# Design review: a minibinder against a putative anti-sigma factor kinase

The target was a putative anti-sigma regulatory factor, a serine/threonine protein kinase from Pseudobacteroides, and its sequence may represent a single domain: MKTKRFYNVKFASDIGNIRKVINEIICKLNNLYCVDEGFVYDTKVILNELIINAIKHGNNCISDKSVRVSASVINDQYLLFAIQDEGEGCSYNDTASSDYEPDSLNDCCSLLESGRGIVIVKCLCDRFKVNKRGNRVLVLKKIHS

The starting design was a minibinder of 63 residues: QEEMDRFLRSLFDQWYERNWGGGGEYSAELLAAIAESEEEDEAYASYVHILNFFDRALEAAAQ

Predicted complex (target, then binder):
């Protein structure tokens, strides 16, 4: 088999769970590969933004609703992970989907500061896909080590 | 390595187009596979389906 499942956890929609989940995923990745700091940082950004979205915008912080995070490695080269919530879905449309170009460095900094993490996530991923309901996200990202 | 990168990314795109219908709706084939899956969680069953797709395609390419 060329795929390795290394994480599959379901947890309550509580922001307090985010740090633990991210740390567990990164720890397991570091045990499998000598991943570089840039990859680790980017992966933490992606996971943080997507799990926050699942908890806050997907499940509306309703503690009875859960988030599932699943992570695997494909051919020792790609991280594939999925994040699923039980909500009615969030919009993953971003304002950068058009031919918008920042007029200045301040425009880019403003997007980052506004917490529009989906723009950042799309830039950091090799593939980013969402189901029609908007409650399941798939990310494919090449591992850098 | 550029060929393997293109291949793996292409496999992801093929799975997505076939199984999420390009618009994010599950195909009838995926729904049938989920219904027959040993996994009780529909989302995880769908995720496992992706992994099995990659394993089969990579095995076939190695022959």
């Amino acid at each position: 088999m060329k795929t390795k499942r290394f994480y599959n956890v379901k947890f309550a929609s509580d922001i307090g769970n985010i740090r633990k989940v991210i740390n567990e995923i990164i720890c397991k990745l570091n045990n499998l590969y000598c991943v570089d700091e840039g990859f680790v940082y980017d992966t933490k950004v992606i996971l943080n933004e997507l799990i926050i979205n699942a908890i806050k915008h997907g499940n509306n912080c309703i503690s009875d609703k859960s988030v599932r995070v699943s992570a695997s490695v494909i051919n020792d080269q790609y991280l594939l992970f999925a994040i699923q919530d039980e909500g009615e879905g969030c919009s993953y449309n971003d304002t950068a989907s058009s031919d918008y170009e920042p007029d200045s460095l301040n425009d880019c900094c403003s997007l980052l500061e506004s917490g529009r993490g989906i723009v950042i996530v799309k830039c950091l991923c090799d593939r980013f896909k969402v189901n029609k309901r908007g409650n399941r996200v798939l990310v494919l990202k090449k591992i850098h080590s | 390595q550029e060929e393997m990168d293109r291949f793996l990314r292409s496999l992801f795109d093929q799975w997505y187009e076939r199984n999420w219908g390009g618009g994010g709706e599950y195909s009838a084939e995926l729904l049938a596979a989920i219904a027959e899956s040993e996994e009780e969680d529909e989302a995880y069953a769908s995720y496992v389906h992706i992994l099995n797709f990659f394993d089969r395609a990579l095995e076939a390419a190695a022959q």

All structures and changes in binding described here came from computation, with nothing measured experimentally.

The site lay mostly across the target's strands. Its nonpolar middle included Leu80, Ala82, Leu138 and Leu140, and its border held Tyr78, Asp126 and many basic residues, among them Arg68, Arg127, Lys132, Arg136 and Lys142. The binder covered this surface with helices 1 and 3, while its loops reached the edges. Each step made one or two substitutions in the parent, meaning the best design up to that point, and was judged against it.

## The perimeter of the site

Step 1 changed binder leucine 58 to isoleucine in helix 3, where the leucine had rested against target Lys2 and Asn75. The variant came out about level in the prediction and was not kept. Ile58 touched only Lys2, and the binder also lost a salt bridge to target Asp126, along with a salt bridge and a backbone hydrogen bond to target Lys132. The contacts did not explain why these losses cost so little.

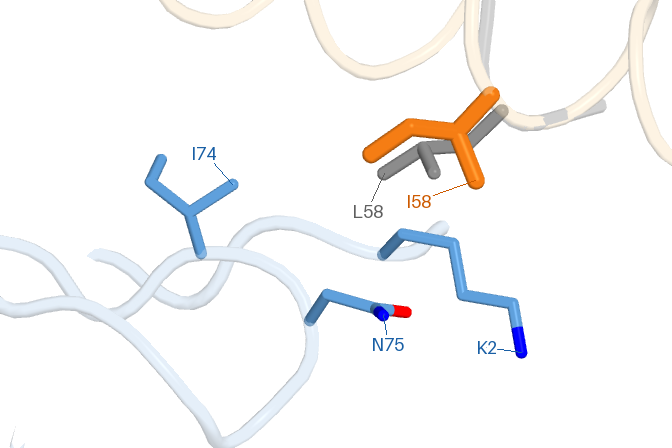
Leucine 58 to isoleucine, with the old side chain in gray, the new one in orange, and target Lys2, Ile74 and Asn75 in blue. These views use one predicted model apiece and draw its polar contacts as dashes; the text counts only contacts that most of the models share.

Step 2 combined leucine 8 to asparagine with aspartate 13 to tryptophan in helix 1. Binder Leu8 had packed against target Gln77 and Tyr78, and Asp13 had formed a salt bridge with target Arg127. The pair was predicted to weaken binding greatly, and the binder could not be placed reliably. The loss of nonpolar packing, of the charge pair, or of both could have been responsible.

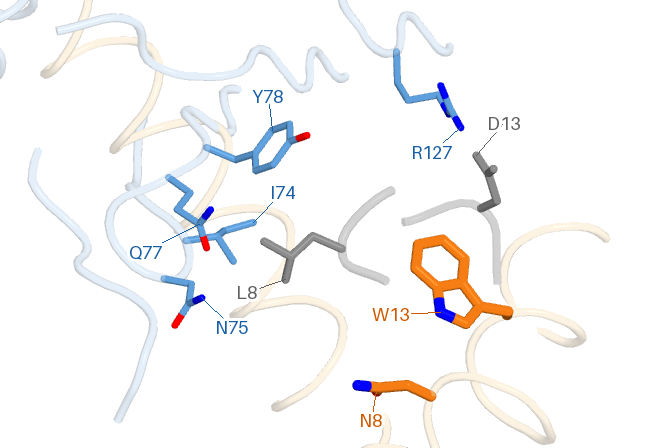
Leucine 8 to asparagine and aspartate 13 to tryptophan, overlaid on the parent's pose near target Gln77, Tyr78 and Arg127.

Step 3 took binder aspartate 5 to tryptophan. This helix 1 aspartate had hydrogen-bonded to target Tyr78 and paired with target Lys142. The modelled interface deteriorated sharply, leaving no dependable pose. A bulky, neutral indole probably could not replace a small carboxylate that served both partners.

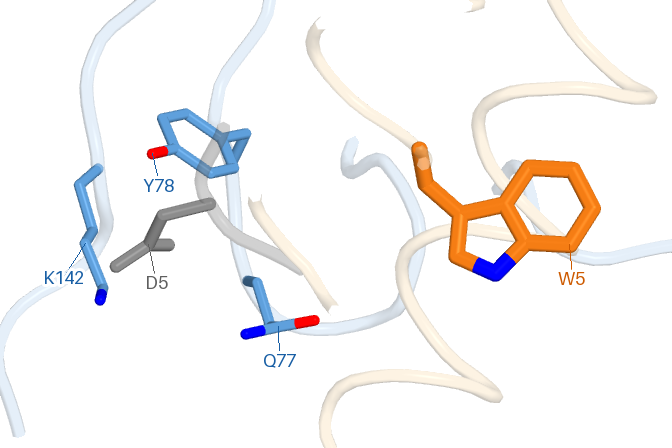
Aspartate 5 to tryptophan, placed on the parent's pose beside target Gln77, Tyr78 and Lys142.

Step 4 altered both helices, with tyrosine 16 to arginine and aspartate 55 to histidine. Binder Tyr16 had lain against target Lys129, while Asp55 had hydrogen-bonded to the backbone of target Lys2 and Thr3 and to the Thr3 side chain. The variant came out far behind in the prediction, its position uncertain. Arginine may have been repelled by the lysine, and histidine may have fitted the target's N terminus poorly, but neither was tested alone.

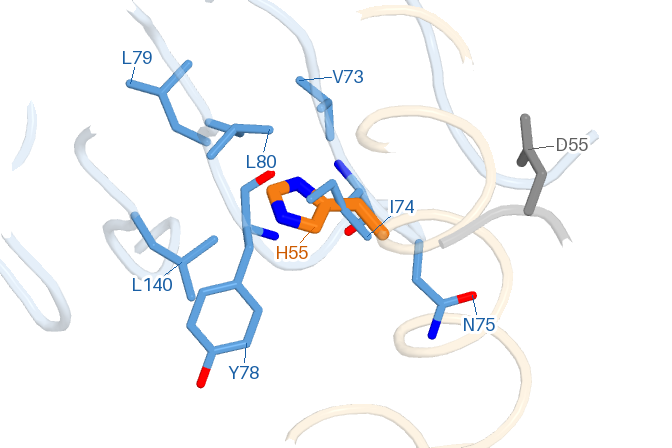
Aspartate 55 to histidine, superimposed on the parent's pose, with target Ile74, Asn75, Tyr78 and Leu80 among the residues drawn.

Step 5 changed aspartate 41 to tyrosine in the binder loop before helix 3, where the aspartate had made a salt bridge with target Arg68. Predicted binding weakened severely, and no trustworthy arrangement emerged. The result suggested that this peripheral charge pair mattered, or that the loop could not accommodate a ring.

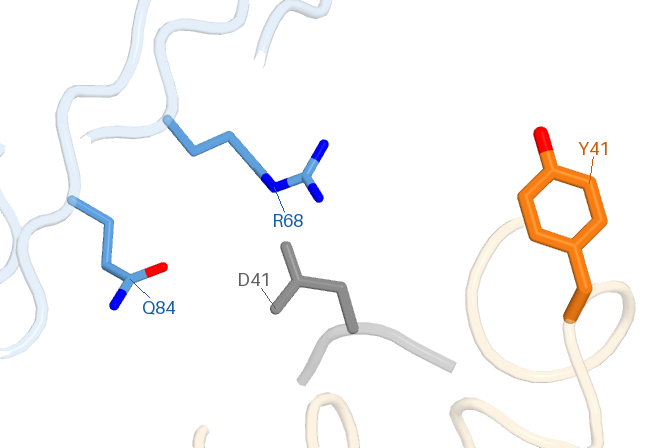
Aspartate 41 to tyrosine, laid over the parent's pose near target Arg68 and Gln84.

## The central strands and their neighbours

Step 6 paired tryptophan 20 to methionine in helix 1 with tyrosine 47 to phenylalanine in helix 3. Binder Trp20 had spread over target Lys129, Val130, Asn131, Arg136 and Leu138. Binder Tyr47 had covered target Ser70 to Ser72 and Leu80 to Ala82, hydrogen-bonding to the Ser72 side chain and the backbone of Ser72 and Leu80. The modelled interface improved, and this variant became the parent.

Phe47 covered the same patch without the hydrogen bonds. Met20 touched only target Asn131, and binder Tyr26 lost its hydrogen bond to target Arg136. The patch may have suited a plain ring because burying a hydroxyl carries a cost that hydrogen bonds do not always repay, although this step could not divide the credit between the substitutions.

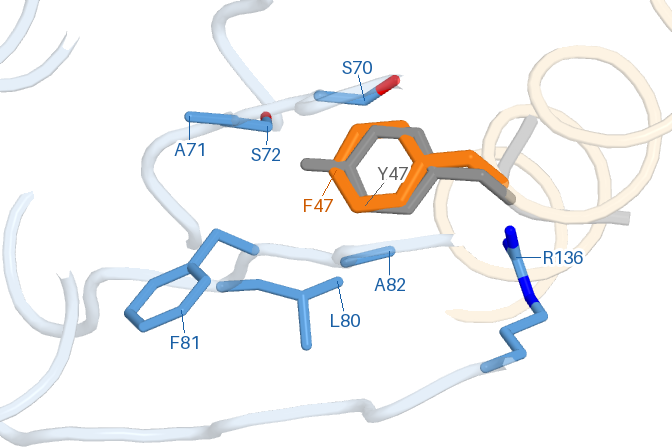
Tyrosine 47 to phenylalanine among target Ser70, Ala71, Ser72, Leu80, Phe81 and Ala82.

Step 7 reversed a charge in helix 1, taking arginine 9 to glutamate. Binder Arg9 had hydrogen-bonded to target Tyr78, formed a salt bridge with target Asp126 and lain alongside target Arg127. The substitution was predicted to weaken binding greatly, and the pose became unreliable. Glutamate might have suited Arg127, but it probably faced repulsion from Asp126 in place of the former attraction.

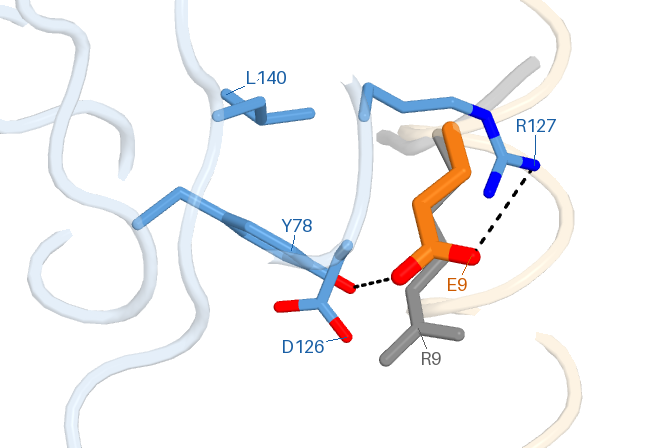
Arginine 9 to glutamate beside target Tyr78, Asp126 and Arg127.

Step 8 returned binder phenylalanine 47 to tyrosine over the patch around target Ser72 and Leu80, leaving Met20 in place. The variant fell far behind in the prediction and had no well-defined placement. Phenylalanine was therefore strongly favored in the presence of Met20. Since tyrosine had been accommodated alongside Trp20 at the start, the two binder positions may have been coupled, and a simple hydroxyl clash seemed unlikely.

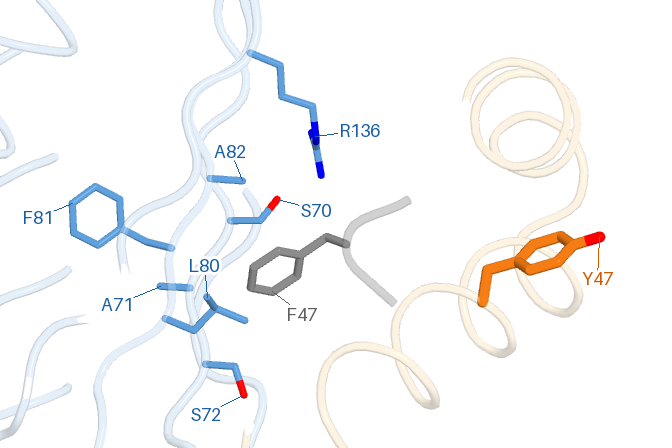
Phenylalanine 47 to tyrosine, overlaid on the parent's pose at target Ser70, Ser72, Leu80 and Ala82.

## The loop at target Lys132

Step 9 changed glycine 23 to alanine in a binder loop, where the glycine had only grazed target Lys132. Predicted binding was essentially unchanged, so glycine stayed. Ala23 made a backbone hydrogen bond to Lys132, binder Glu25 and Tyr26 gained hydrogen bonds to target Asn131, and binder Met20 reached target Leu138. Additional contacts alone were evidently not enough to move a design ahead.

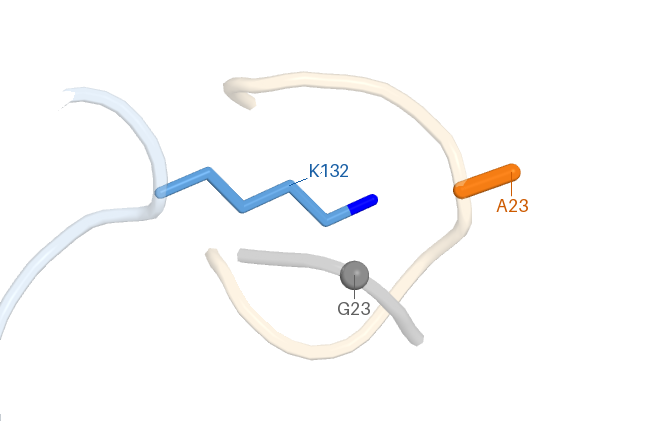
Glycine 23 to alanine next to target Lys132, with the parent laid onto the variant's pose.

## The two helices and their flanking contacts

Step 10 joined aspartate 5 to methionine with aspartate 55 to glutamate. Binder Asp5 had engaged target Tyr78 and Lys142, and Asp55 had held the target's first three residues. The modelled interface deteriorated badly, with no settled pose. Methionine removed a charge, while glutamate kept one but may have reached too far for the backbone hydrogen bonds.

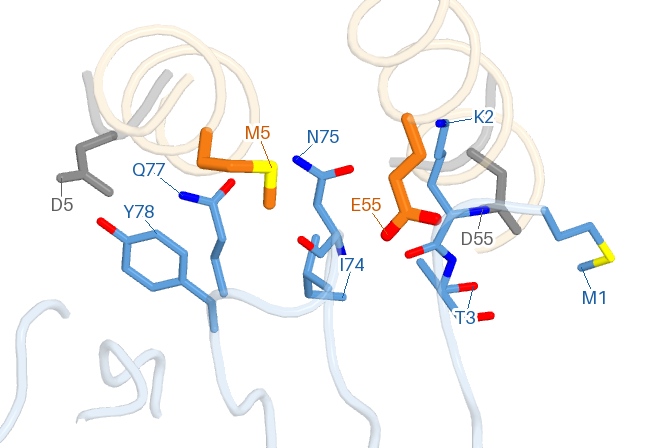
Aspartate 5 to methionine and aspartate 55 to glutamate on the parent's pose, with target Met1, Lys2, Thr3 and Tyr78.

Step 11 changed aspartate 5 to valine and arginine 9 to histidine. These binder residues, a helical turn apart, had both hydrogen-bonded to target Tyr78 and had paired with target Lys142 and Asp126, respectively. The design came out far behind in the prediction and could not be positioned with confidence. The likely cause was disruption of this polar network, perhaps compounded by valine's low helix propensity.

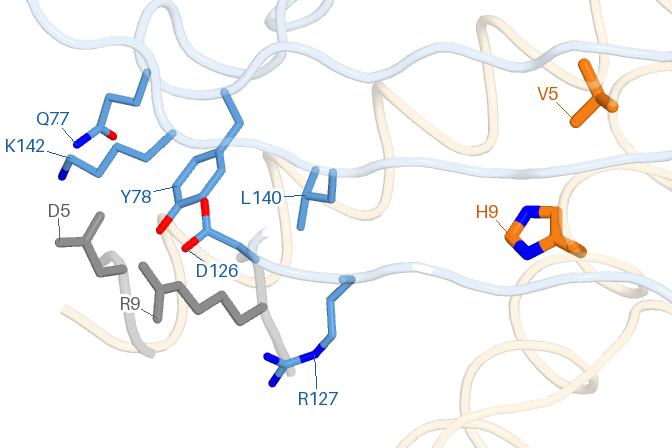
Aspartate 5 to valine and arginine 9 to histidine, superimposed on the parent's pose near target Tyr78, Asp126 and Lys142.

Step 12 combined arginine 9 to tyrosine with phenylalanine 54 to histidine. Binder Arg9 had linked target Tyr78 and Asp126, and Phe54 in helix 3 had leaned on target Ile74. Binding was predicted to weaken by a wide margin, and the docking geometry was uncertain. Tyrosine could not supply the salt bridge and histidine offered a more polar ring, so either may have contributed.

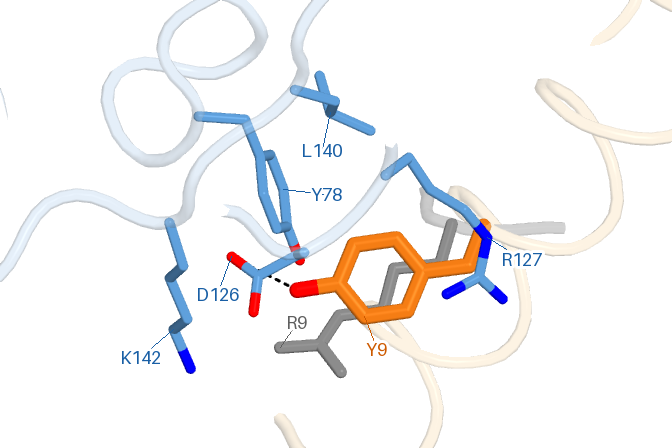
Arginine 9 to tyrosine near target Tyr78, Asp126, Arg127 and Lys142.

Step 13 took phenylalanine 12 to glutamine in helix 1. The binder's ring had sat among target Leu80, Leu138 and Leu140, flanked by target Arg127 and Lys129. The modelled interface deteriorated steeply and yielded no reliable contacts. A flexible, polar amide was presumably a poor match for this cluster of leucines.

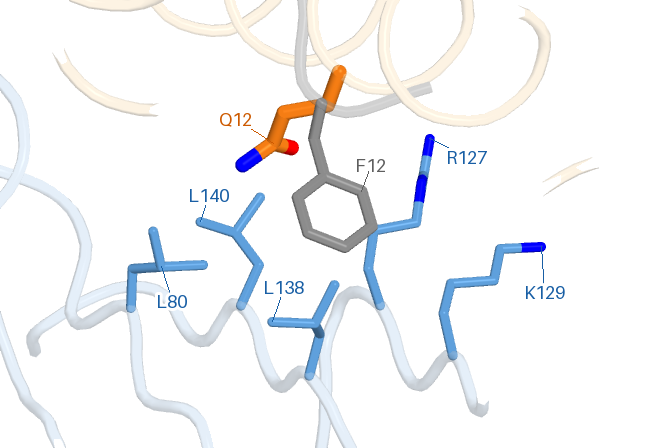
Phenylalanine 12 to glutamine, placed on the parent's pose among target Leu80, Leu138 and Leu140.

Step 14 changed tyrosine 16 to phenylalanine and glutamate 25 to proline. In the parent, Tyr16 had packed against target Lys129 and hydrogen-bonded to the backbone of target Val130, while the loop residue Glu25 had paired with target Lys132. The prediction put the variant far behind. The binder shifted, and neither new residue kept a steady contact with the target. Lost polar interactions or a loop stiffened by proline could have accounted for the move.

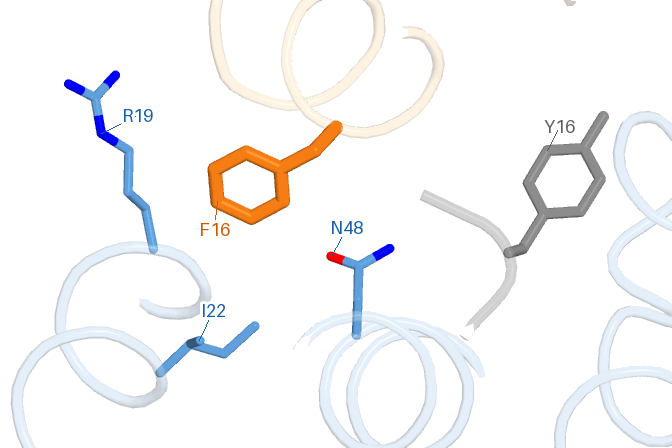
Tyrosine 16 to phenylalanine, with the parent laid onto the variant's pose and target Arg19, Ile22 and Asn48 drawn.

Step 15 paired aspartate 5 to asparagine with phenylalanine 12 to threonine. Binder Asp5 had contacted target Tyr78 and Lys142, and Phe12 had occupied the target's leucine cluster. Together they were predicted to weaken binding greatly, with no credible placement. Asparagine kept the shape but lacked the charge, and threonine was probably too small to replace the ring; their effects could not be separated.

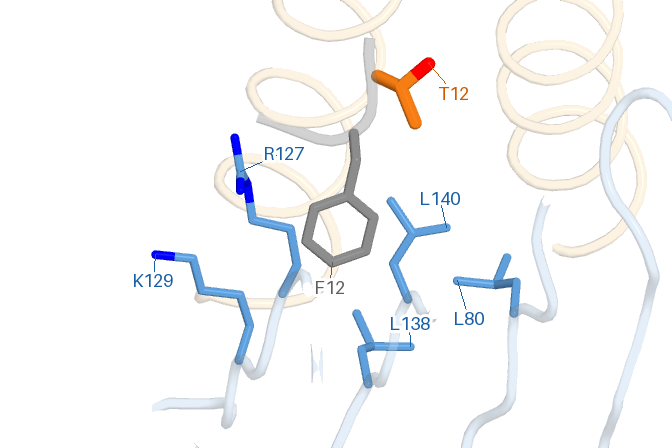
Phenylalanine 12 to threonine, overlaid on the parent's pose with target Leu80, Arg127, Leu138 and Leu140.

Step 16 changed binder methionine 4 to serine, at a helix 1 position that had only brushed target Asn75 and Gln77. The variant came out far behind in the prediction, and its pose was unresolved. Such light contacts did not explain the result, though serine may have made the helix less stable.

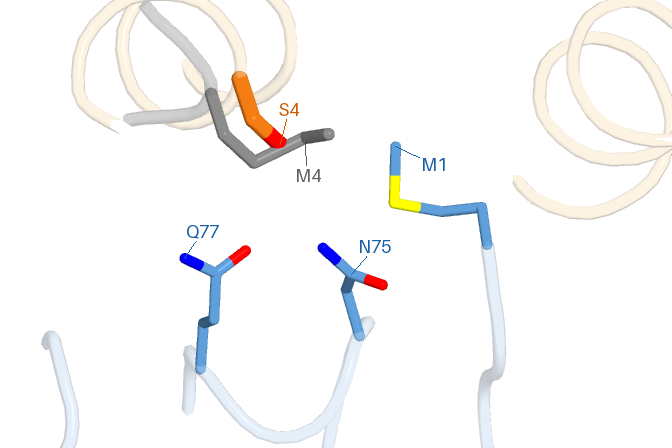
Methionine 4 to serine near target Met1, Asn75 and Gln77.

Step 17 made two substitutions in helix 3, phenylalanine 47 to proline and aspartate 55 to leucine. The ring had covered the target's central strands, and the carboxylate had hydrogen-bonded to target Lys2 and Thr3. The modelled interface deteriorated severely, and the binder's location was left in doubt. Proline probably distorted the helix as well as removing the ring, and a leucine side chain could form no hydrogen bonds.

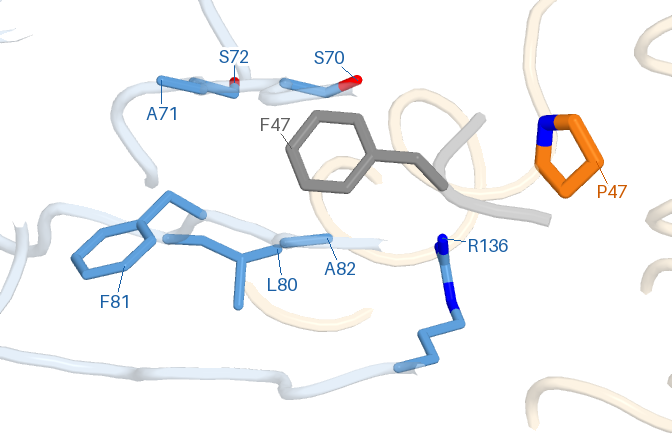
Phenylalanine 47 to proline, laid over the parent's pose at target Ser70, Ser72, Leu80 and Ala82.

## The strand carrying target Arg136 and Leu138

Step 18 took serine 46 to glutamate in binder helix 3, where the serine had made only glancing contact with target Arg136. The substitution was predicted to strengthen binding and was carried into a new parent. Glu46 packed against Arg136 and formed a salt bridge with it. Binder Tyr26 also gained packing and a hydrogen bond with target Asn131, while binder Trp15 lost contact with target Leu138. The longer, acidic side chain probably helped by reaching a charge that serine could not complement.

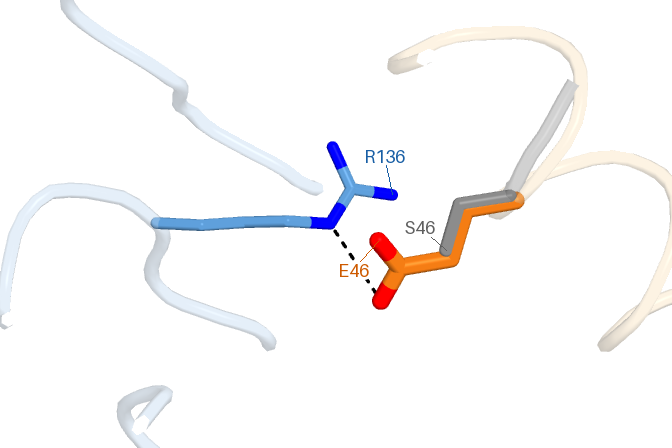
Serine 46 to glutamate beside target Arg136.

Step 19 changed binder phenylalanine 12 to tyrosine, adding a hydroxyl to the ring that lay among target Leu80, Leu138 and Leu140. The variant fell far behind in the prediction, without a dependable pose. The pocket probably lacked either room or a polar partner for the hydroxyl.

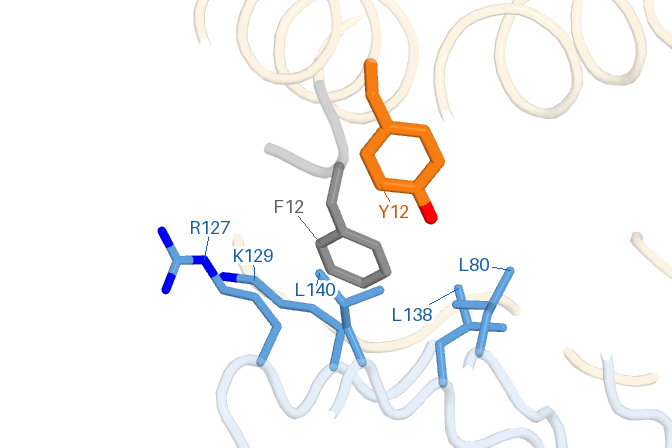
Phenylalanine 12 to tyrosine, superimposed on the parent's pose among target Leu80, Lys129, Leu138 and Leu140.

## The interface as a whole

The best design came from step 18 and carried tryptophan 20 to methionine, serine 46 to glutamate and tyrosine 47 to phenylalanine. It came out far ahead of the starting design in the prediction, and its interface was modelled with confidence.

Its sequence was: QEEMDRFLRSLFDQWYERNMGGGGEYSAELLAAIAESEEEDEAYAEFVHILNFFDRALEAAAQ

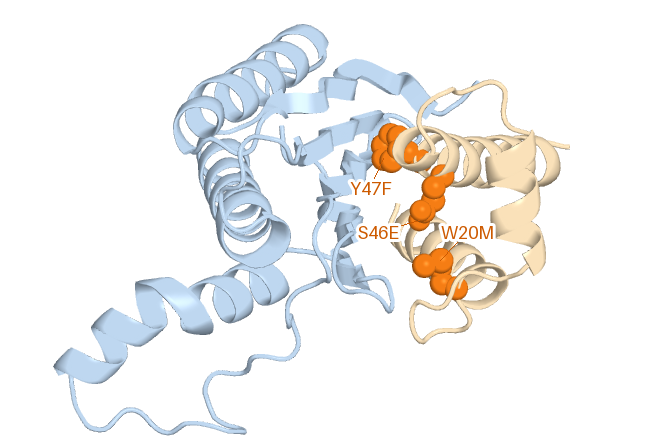
The final complex, with the target in pale blue, the binder in pale orange and the side chains that differ from the start as orange spheres.

The predictions favored a nonpolar centre built on two plain aromatic rings: binder Phe12 in the target's leucine cluster and, with Met20 present, Phe47 on the central strands. Tyrosine was strongly disfavored at position 12, as was glutamine, and at position 47 tyrosine paired poorly with Met20. Methionine itself was never shown to be a gain. Binder Leu8, Ile50, Leu51 and Phe54 supplied further packing, though none was tested alone.

Around that centre, the predictions favored charges matched to the target's border. Single substitutions supported binder Asp5 opposite target Lys142, Arg9 opposite target Asp126, Asp41 opposite target Arg68, and Glu46 opposite target Arg136. Acids thus suited much of the rim, but position 9 favored its arginine. Binder Asp13, Tyr16, Glu25 and Asp55 also appeared worth keeping, on the weaker evidence of paired substitutions.

Isoleucine at binder position 58 and alanine at 23 were tolerated without predicted benefit. The changes to avoid, by these predictions, were adding polarity to the central rings, removing or reversing the paired charges, and probably introducing proline at the interface. The response to serine in place of binder Met4 also argued against treating a lightly contacting residue as free to change.